# A minibinder for a folate pathway pyrophosphokinase

The target was 2-amino-4-hydroxy-6-hydroxymethyldihydropteridine pyrophosphokinase from Endozoicomonas, an enzyme of folate biosynthesis. The site centered on a strand near its C-terminus, with the adjoining loops and the end of a nearby helix.

Target sequence: MTRYFVGIGSNEKAVQNCAAMIRAVCSTFQSVCVSSVVRTPACGVDAPNYLNAVVSFEASLSLSELHRWCKALEKQLGRTRNRKGVCEADLDILEPGQVSEAFFQPLILQVQAFLEGTVSTVNLETVALQLDEQMRVGDAPCYFSQN

Starting minibinder, 94 residues: MKPKYVLHLTIRSPDEPPVTVRIDHDERGRIRRITGNGRSFLVEPVEPRIFRLTVRLDSGRTASVYLRREEDGKLVAIDPDGRVIAESVPAEDQ

Structure prediction before any mutation:
């Protein structure tokens, strides 16, 4: 089992699509930790703001197998590479400390702190998402498990 | 990292079947696995070292208990009234 960190993002039906990405992670992998869900601006374009989060989980998949799983989920959620700055789903495998977007770093730290039993806060607007009628994520980091 | 401790607890709610939960954790109280009869569990922070564990019941409603991480790394389960209902014990060898 390897613990992976994956950054998720969406700026199209962002609440629905981020919830779907988180549900897919929770239904597929074990020991899932979800960061706060944060709103970030779309850089350099007149496009809707993004919702972003970090999910962390244990899996026996190799890095290349996880990459394929991520790309399949993006396609399932309708990602077509539209040039108008629209992104229904983006899943990016992260290396802690070497992230492409600065806002992922505090989310990774938040997940790491939560897993170690401590607290790390984020300075971004948080957004609550409903995973189902009874369970909500996004305001704070959380741990999800199913059988 | 393999778990060193196990917390067994039962969540009871009026007019609902009881929910039996097993939590495996390490020496520092870090949760490695939560299991219980095919149910989904959510753990959220409430305060430093205190977490809320939520489970979906057969009715579709939810029930919650609290987990407190002790300084020695054990977990203690606390009901909503503040009563201790379980404490983790060393895990048995496989």
């Amino acid at each position: 089992m390897t613990r992976y960190f994956v950054g998720i993002g969406s700026n199209e039906k962002a609440v629905q699509n981020c919830a779907a990405m988180i549900r897919a992670v929770c239904s597929t992998f074990q020991s899932v930790c979800v960061s706060s869900v944060v709103r970030t601006p779309a850089c350099g374009v007149d496009a809707p703001n993004y919702l972003n989060a970090v999910v962390s989980f244990e899996a026996s998949l190799s890095l290349s197998e996880l990459h394929r799983w991520c790309k399949a989920l993006e396609k399932q959620l309708g990602r077509t590479r539209n040039r108008k700055g629209v992104c229904e789903a983006d899943l990016d495998i992260l290396e802690p400390g070497q992230v492409s977007e600065a806002f992922f770093q505090p989310l990774i730290l938040q997940v790491q702190a939560f897993l170690e039993g401590t607290v790390s806060t984020v300075n971004l607007e948080t957004v609550a998402l409903q995973l189902d009628e009874q369970m909500r994520v996004g305001d704070a980091p959380c741990y999800f498990s199913q059988n | 990292m393999k778990p060193k401790y196990v917390l067994h607890l039962t969540i009871r709610s009026p007019d609902e079947p009881p929910v039996t939960v097993r939590i495996d954790h390490d020496e520092r109280g870090r949760i490695r696995r939560i299991t219980g009869n095919g149910r989904s569990f959510l753990v959220e922070p409430v305060e430093p070292r205190i977490f809320r564990l939520t489970v979906r019941l057969d009715s579709g409603r939810t029930a919650s208990v609290y987990l407190r991480r002790e300084e020695d790394g054990k977990l203690v389960a606390i009901d909503p009234d503040g009563r201790v209902i379980a404490e983790s014990v060393p895990a048995e060898d496989q």

All structures and binding outcomes described here were computed, and none was measured. At the start, the binder's fourth strand paired with the target strand through backbone hydrogen bonds from Phe41 to target Ser145 and from Val43 to target Tyr143. Each step made one mutation in the baseline, the best binder design up to that point.

1. The first step put glycine in place of Arg39, a loop residue that grazed target Ser145, Gln146 and Asn147. Predicted binding was essentially unchanged, and the starting design remained the baseline. The glycine formed a backbone hydrogen bond with target Asn147, and binder Arg56 settled against target Met135, but these and other added contacts brought no clear benefit.

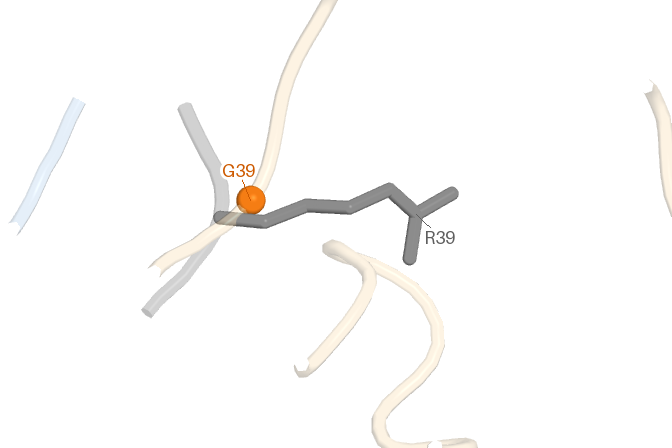
Glycine (orange) in place of Arg39 (gray); target residues, blue in the close-ups, are too distant to appear here. Each close-up shows one of several predicted models, with close polar atoms joined by dashes; the discussion ignores those that don't recur across predictions.

2. Glycine was tried in place of Arg30, a loop residue lying against Leu115 and Glu116 of the target helix. The variant was predicted to bind better and became the baseline. Gly30 only skimmed the helix end, while binder Arg39 gained a backbone hydrogen bond with target Asn147. A smaller, more flexible residue may have let the binder seat itself more easily.

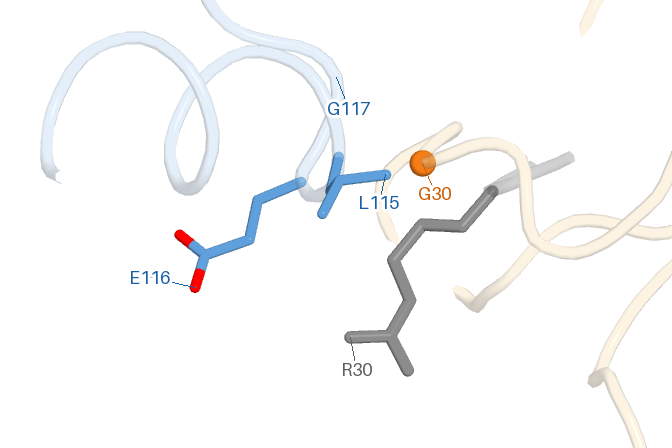
Glycine in place of Arg30, beside target Leu115, Glu116 and Gly117.

3. Next came glutamate in place of Arg28, a loop residue in marginal contact with target Glu116 and Gly117. Predicted binding was reduced, so arginine stayed. The new side chain remained at the fringe of Glu116, where repulsion between the two carboxylates was a plausible cost.

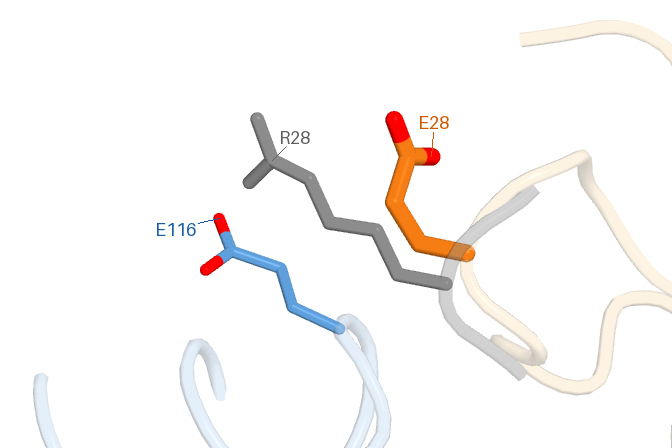
Glutamate in place of Arg28, with target Glu116.

4. Glutamate was introduced in place of Ser40, which lay just before the fourth strand and rested on target Phe144 and Gln146. This was a far better predicted binder, and it became the baseline. Glu40 kept the Phe144 contact, binder Gly36 gained a backbone hydrogen bond with target Asn147 as Arg39 lost its own, and binder Arg56 met target Met135. The carboxylate lay near target Asp132, normally an unfavorable pairing. It may have compensated by helping to position Arg56, the salt-bridge partner of that aspartate.

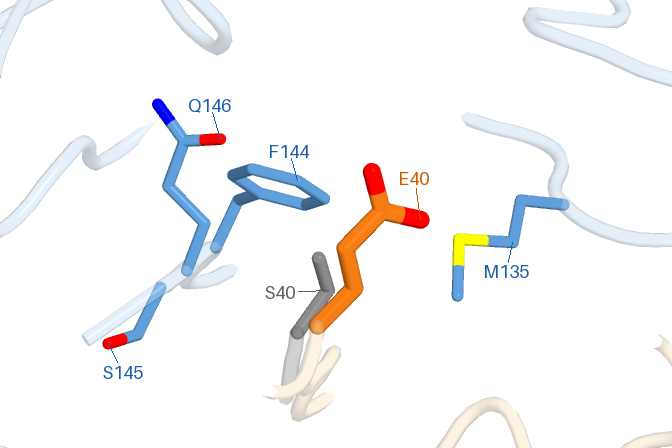
Glutamate in place of Ser40, among target Met135, Phe144, Ser145 and Gln146.

5. This step put lysine in place of Val43, whose backbone paired with target Tyr143. The variant was predicted to bind far worse and was discarded. It could not be placed reliably on the target, so its contacts were unknown. Valine favors strand geometry, and a long, charged replacement may have upset the central pairing.

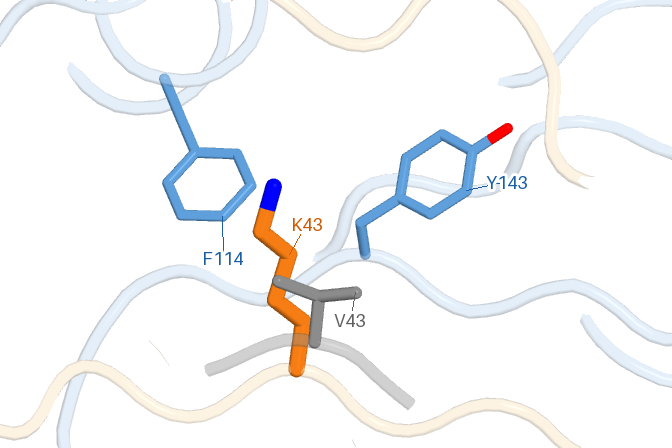
Lysine in place of Val43, with the variant overlaid on the earlier pose near target Phe114 and Tyr143.

6. Methionine was tested in place of Leu42, a fourth-strand residue nestled against target Met135, Cys142 and Phe144. The result was inferior by the score, and leucine was retained. Methionine reached Met135 and Cys142 but lost Phe144, suggesting that branched leucine fitted this hydrophobic patch more closely than a flexible, linear side chain.

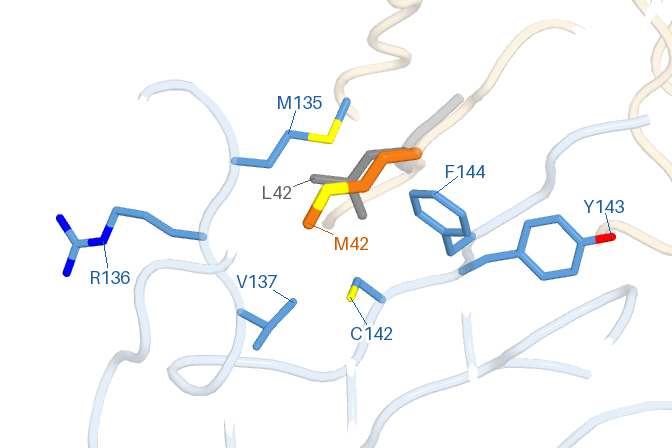
Methionine in place of Leu42, with target residues including Met135, Cys142 and Phe144.

7. Threonine went in place of Arg12, a loop residue with no consistent target contact. Predicted binding was improved, and the mutation joined the baseline. Thr12 made no lasting contact either. Elsewhere, hydrogen bonds from binder Ile34 shifted from target Ser145 to Tyr143 and Asn147, binder Gly38 bonded to target Gln146, and some packing was lost. The effect was presumably indirect, and the contacts did not explain it.

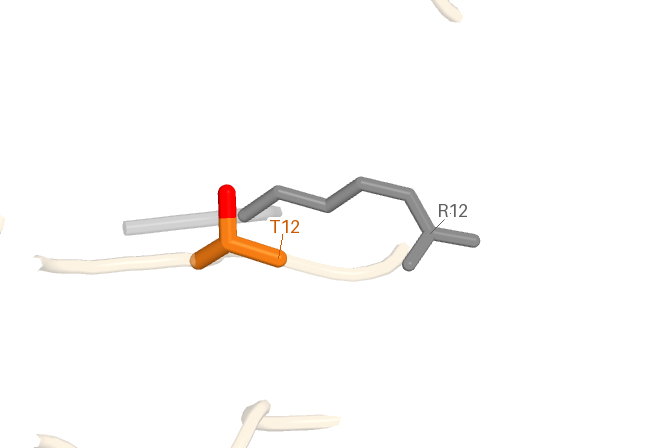
Threonine in place of Arg12, with no target residue near enough to show.

8. Leucine was put in place of Arg32, a third-strand residue with a backbone hydrogen bond to target Ser31. The mutation was predicted to destabilize the complex greatly and was dropped. The Ser31 bond survived, although binder Gly38 lost its bond to target Gln146 and Glu40 regained target Phe144. These modest shifts hardly accounted for so large a penalty.

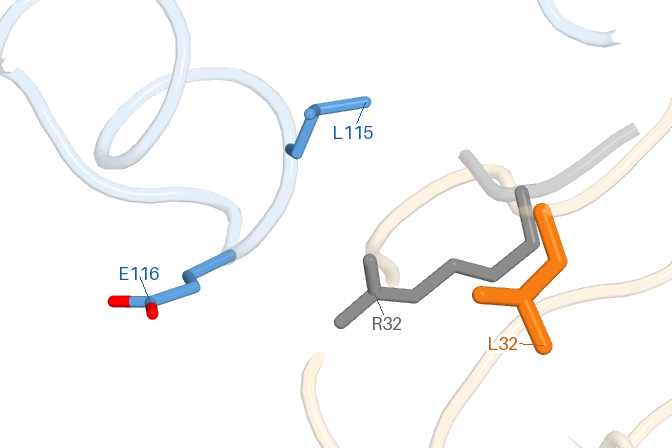
Leucine in place of Arg32, near target Leu115 and Glu116.

9. Glycine in place of Arg39 was tried again, now in a baseline where the arginine's backbone bonded to that of target Asn147. The variant was a poorer predicted binder and was set aside. Glycine preserved that bond, but the hydrogen bonds of binder Ile34, Gly36 and Gly38 to the target's tail were rearranged. Compared with step 1, this suggested that the cost of flexibility here depended on the surrounding sequence.

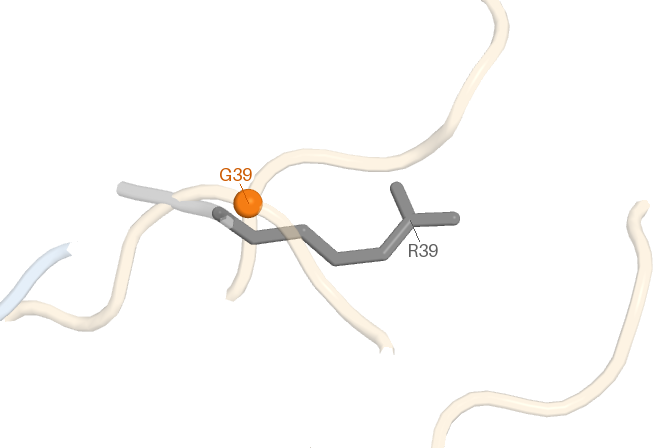
Glycine in place of Arg39, with no target residue within drawing range.

10. Alanine was tested in place of Glu44, a fourth-strand residue that brushed target Arg136 and Cys142. The design was superior by the score and became the baseline. Ala44 made only glancing contact with target Pro141 and Cys142, while binder Ile34 returned its hydrogen bonding to target Ser145 and Glu40 again lay on target Phe144. Removing a carboxylate that formed no steady salt bridge to the target may have lowered the cost of shedding water.

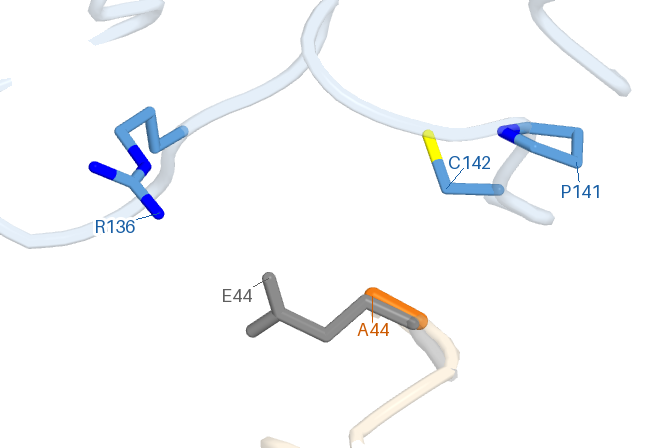
Alanine in place of Glu44, beside target Arg136, Pro141 and Cys142.

11. Isoleucine was introduced in place of Glu40, which touched target Phe144 and lay close to Asp132. Predicted binding was reduced, and glutamate stayed. Isoleucine contacted target Met135, Phe144 and Gln146, but binder Arg56 left Met135 and Thr62 lost a backbone hydrogen bond to target Gln134. Extra hydrophobic contact and relief of the like-charge pairing apparently did not repay those losses.

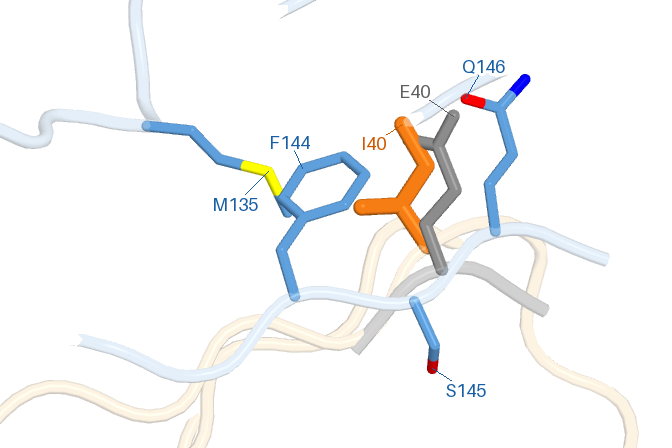
Isoleucine in place of Glu40, with target Met135, Phe144, Ser145 and Gln146.

12. This step put leucine in place of Gly38, a loop residue lightly touching target Gln146 and Asn147. The variant was far inferior by the score and was not kept. Leucine merely grazed Asn147, and binder Ile34, Arg56 and Thr62 lost contacts with target Ser145, Met135 and Gln134, respectively, despite gains elsewhere. The loop may have needed a backbone conformation that glycine adopts more readily.

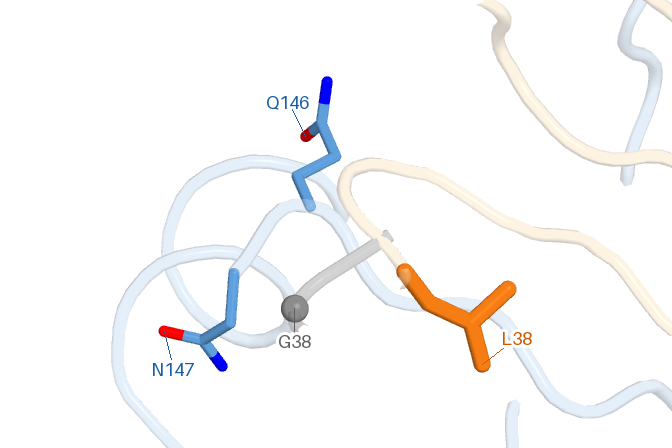
Leucine in place of Gly38, next to target Gln146 and Asn147.

13. Alanine went in place of Phe41, whose backbone paired with target Ser145. Predicted binding was about the same, and the baseline stood. Alanine maintained the pairing, while binder Gly36 and Arg39 added hydrogen bonds to target Asn147. This position seemed to contribute mainly through its backbone, with little need for the aromatic ring at the interface.

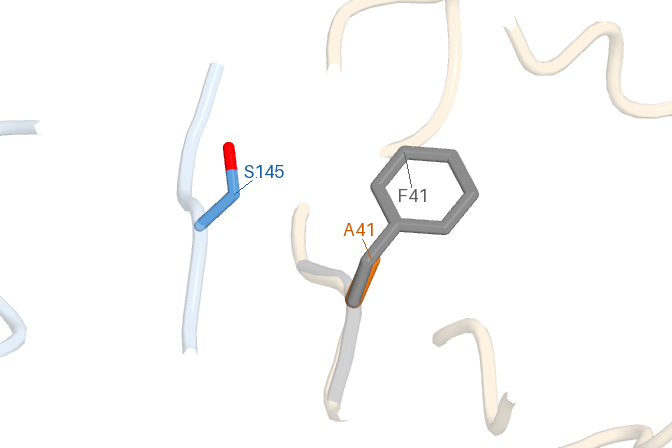
Alanine in place of Phe41, opposite target Ser145.

14. Leucine in place of Arg32 was revisited in the newer baseline, where arginine still had its backbone hydrogen bond to target Ser31. The variant was predicted to bind worse and was again rejected. That bond and the other contacts were unchanged, leaving the loss unexplained. Arginine's charge or polarity may have mattered beyond any direct contact.

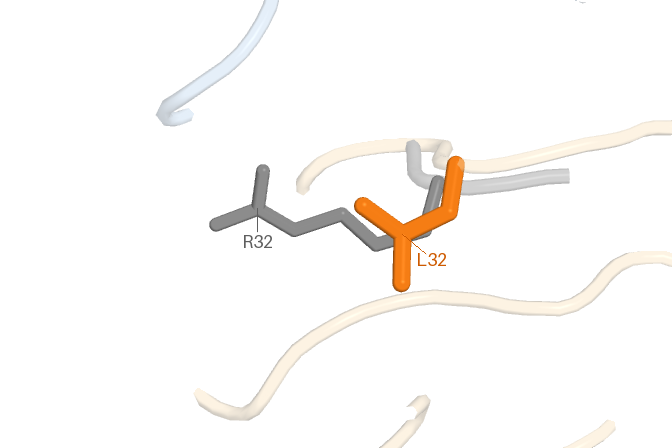
Leucine in place of Arg32, with no target residue close enough to appear.

15. Lysine was tried in place of Glu40, reversing the charge that lay against target Phe144 and near Asp132. Predicted binding was sharply reduced, so glutamate remained. Lysine rested on target Gln146 and formed no salt bridge with Asp132. Binder Arg56 lost target Met135, and Thr62 lost its hydrogen bonds to target Gln134. As with isoleucine, the pattern suggested that glutamate supported these neighboring interactions.

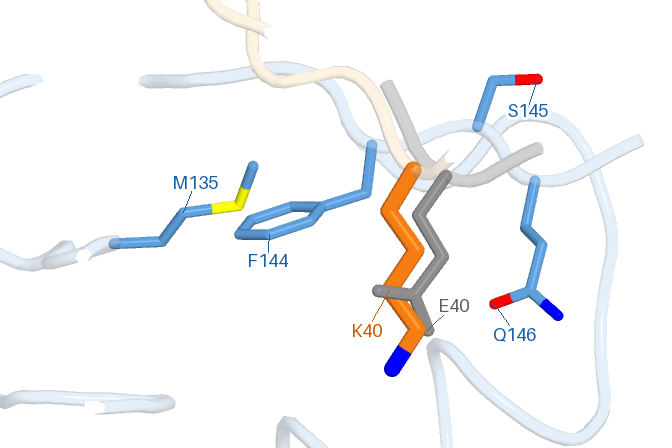
Lysine in place of Glu40, among target Met135, Phe144, Ser145 and Gln146.

16. Proline was put in place of Arg32, the third-strand partner of target Ser31. This was a much poorer predicted binder, and the baseline was retained. The Ser31 bond disappeared, and binder Ile34 lost its hold on target Tyr143 and Ser145, while Ile31 gained contacts with the target helix. Proline lacks an amide hydrogen and restricts the backbone, so it probably distorted the strand as well as removing the charge.

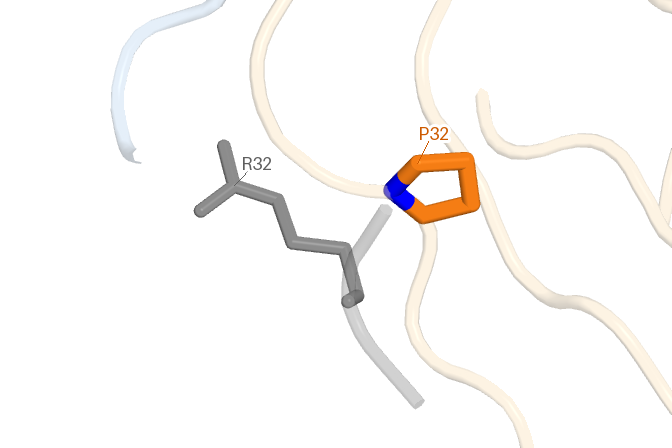
Proline in place of Arg32, with the earlier binder overlaid on the new pose and no target residue in range.

17. Asparagine was tested in place of Leu42, which covered target Met135, Cys142 and Phe144. The mutation was predicted to destabilize the complex severely and was discarded. Asparagine kept Met135 and Phe144 and hydrogen-bonded to the backbone of target Tyr143, but lost Cys142. The new bond probably could not offset putting a polar amide on a hydrophobic patch that, like methionine, it covered incompletely.

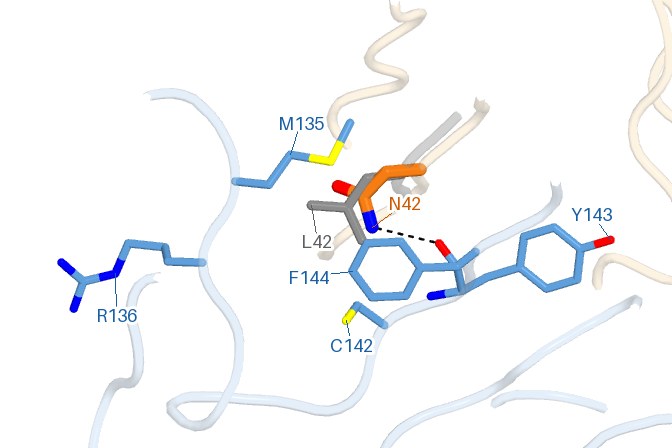
Asparagine in place of Leu42, with target Met135, Arg136, Cys142, Tyr143 and Phe144.

18. Histidine was introduced in place of Arg39, which in this baseline only skirted target Ser145, Gln146 and Asn147. Predicted binding was effectively unchanged, and arginine was kept. Histidine touched the same residues just as lightly, consistent with a side chain that contributed little directly.

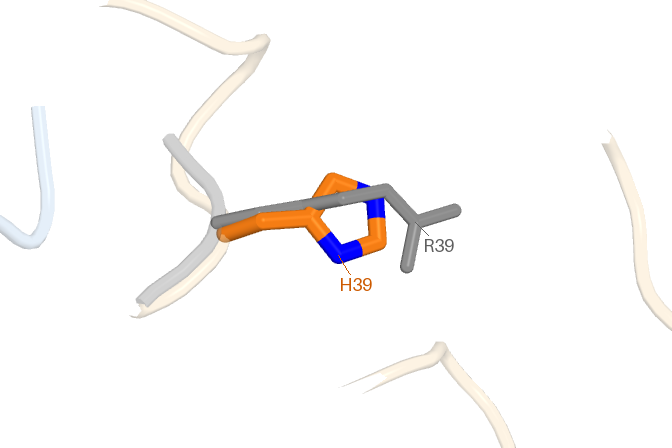
Histidine in place of Arg39, with no target residue near enough to draw.

The best design was the baseline reached in step 10, which was predicted to bind far better than the start and had a confidently modelled interface. It carried threonine in place of Arg12, glycine in place of Arg30, glutamate in place of Ser40 and alanine in place of Glu44.

Final sequence: MKPKYVLHLTITSPDEPPVTVRIDHDERGGIRRITGNGREFLVAPVEPRIFRLTVRLDSGRTASVYLRREEDGKLVAIDPDGRVIAESVPAEDQ

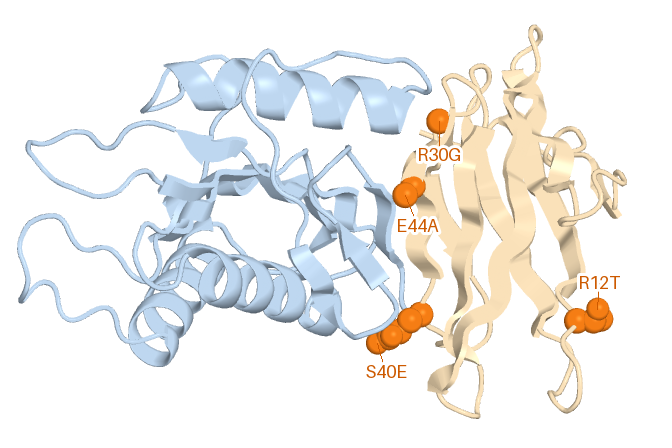
The final complex, with the target pale blue, the binder pale orange and the side chains that differ from the start as orange spheres.

For this target, the predictions favored a binder that paired with the C-terminal strand, through the backbones of positions 41 and 43 against target Ser145 and Tyr143. They preferred valine to lysine at 43, and a branched hydrophobic leucine at 42 to span target Met135, Cys142 and Phe144. In the final model, nonpolar binder residues flanked this core, with Ile31 and Ile34 on target Tyr143, and Pro45 and Phe51 on target Phe114. Binder Arg33 and Arg56 formed salt bridges with target Glu58 and Asp132, and Thr62 bonded to target Gln134, although none of these flanking positions was tested by mutation.

Around the core, the predictions favored glutamate at binder position 40 despite the nearby aspartate, arginine at 28 and 32, glycine at 30 and 38, alanine at 44 and, away from the interface, threonine at 12. They tolerated alanine at 41 and histidine at 39, while glycine at 39 was neutral at best. They disfavored methionine or asparagine at 42, isoleucine or lysine at 40, leucine or proline at 32, bulk at 38, and an acidic residue at 28 near target Glu116.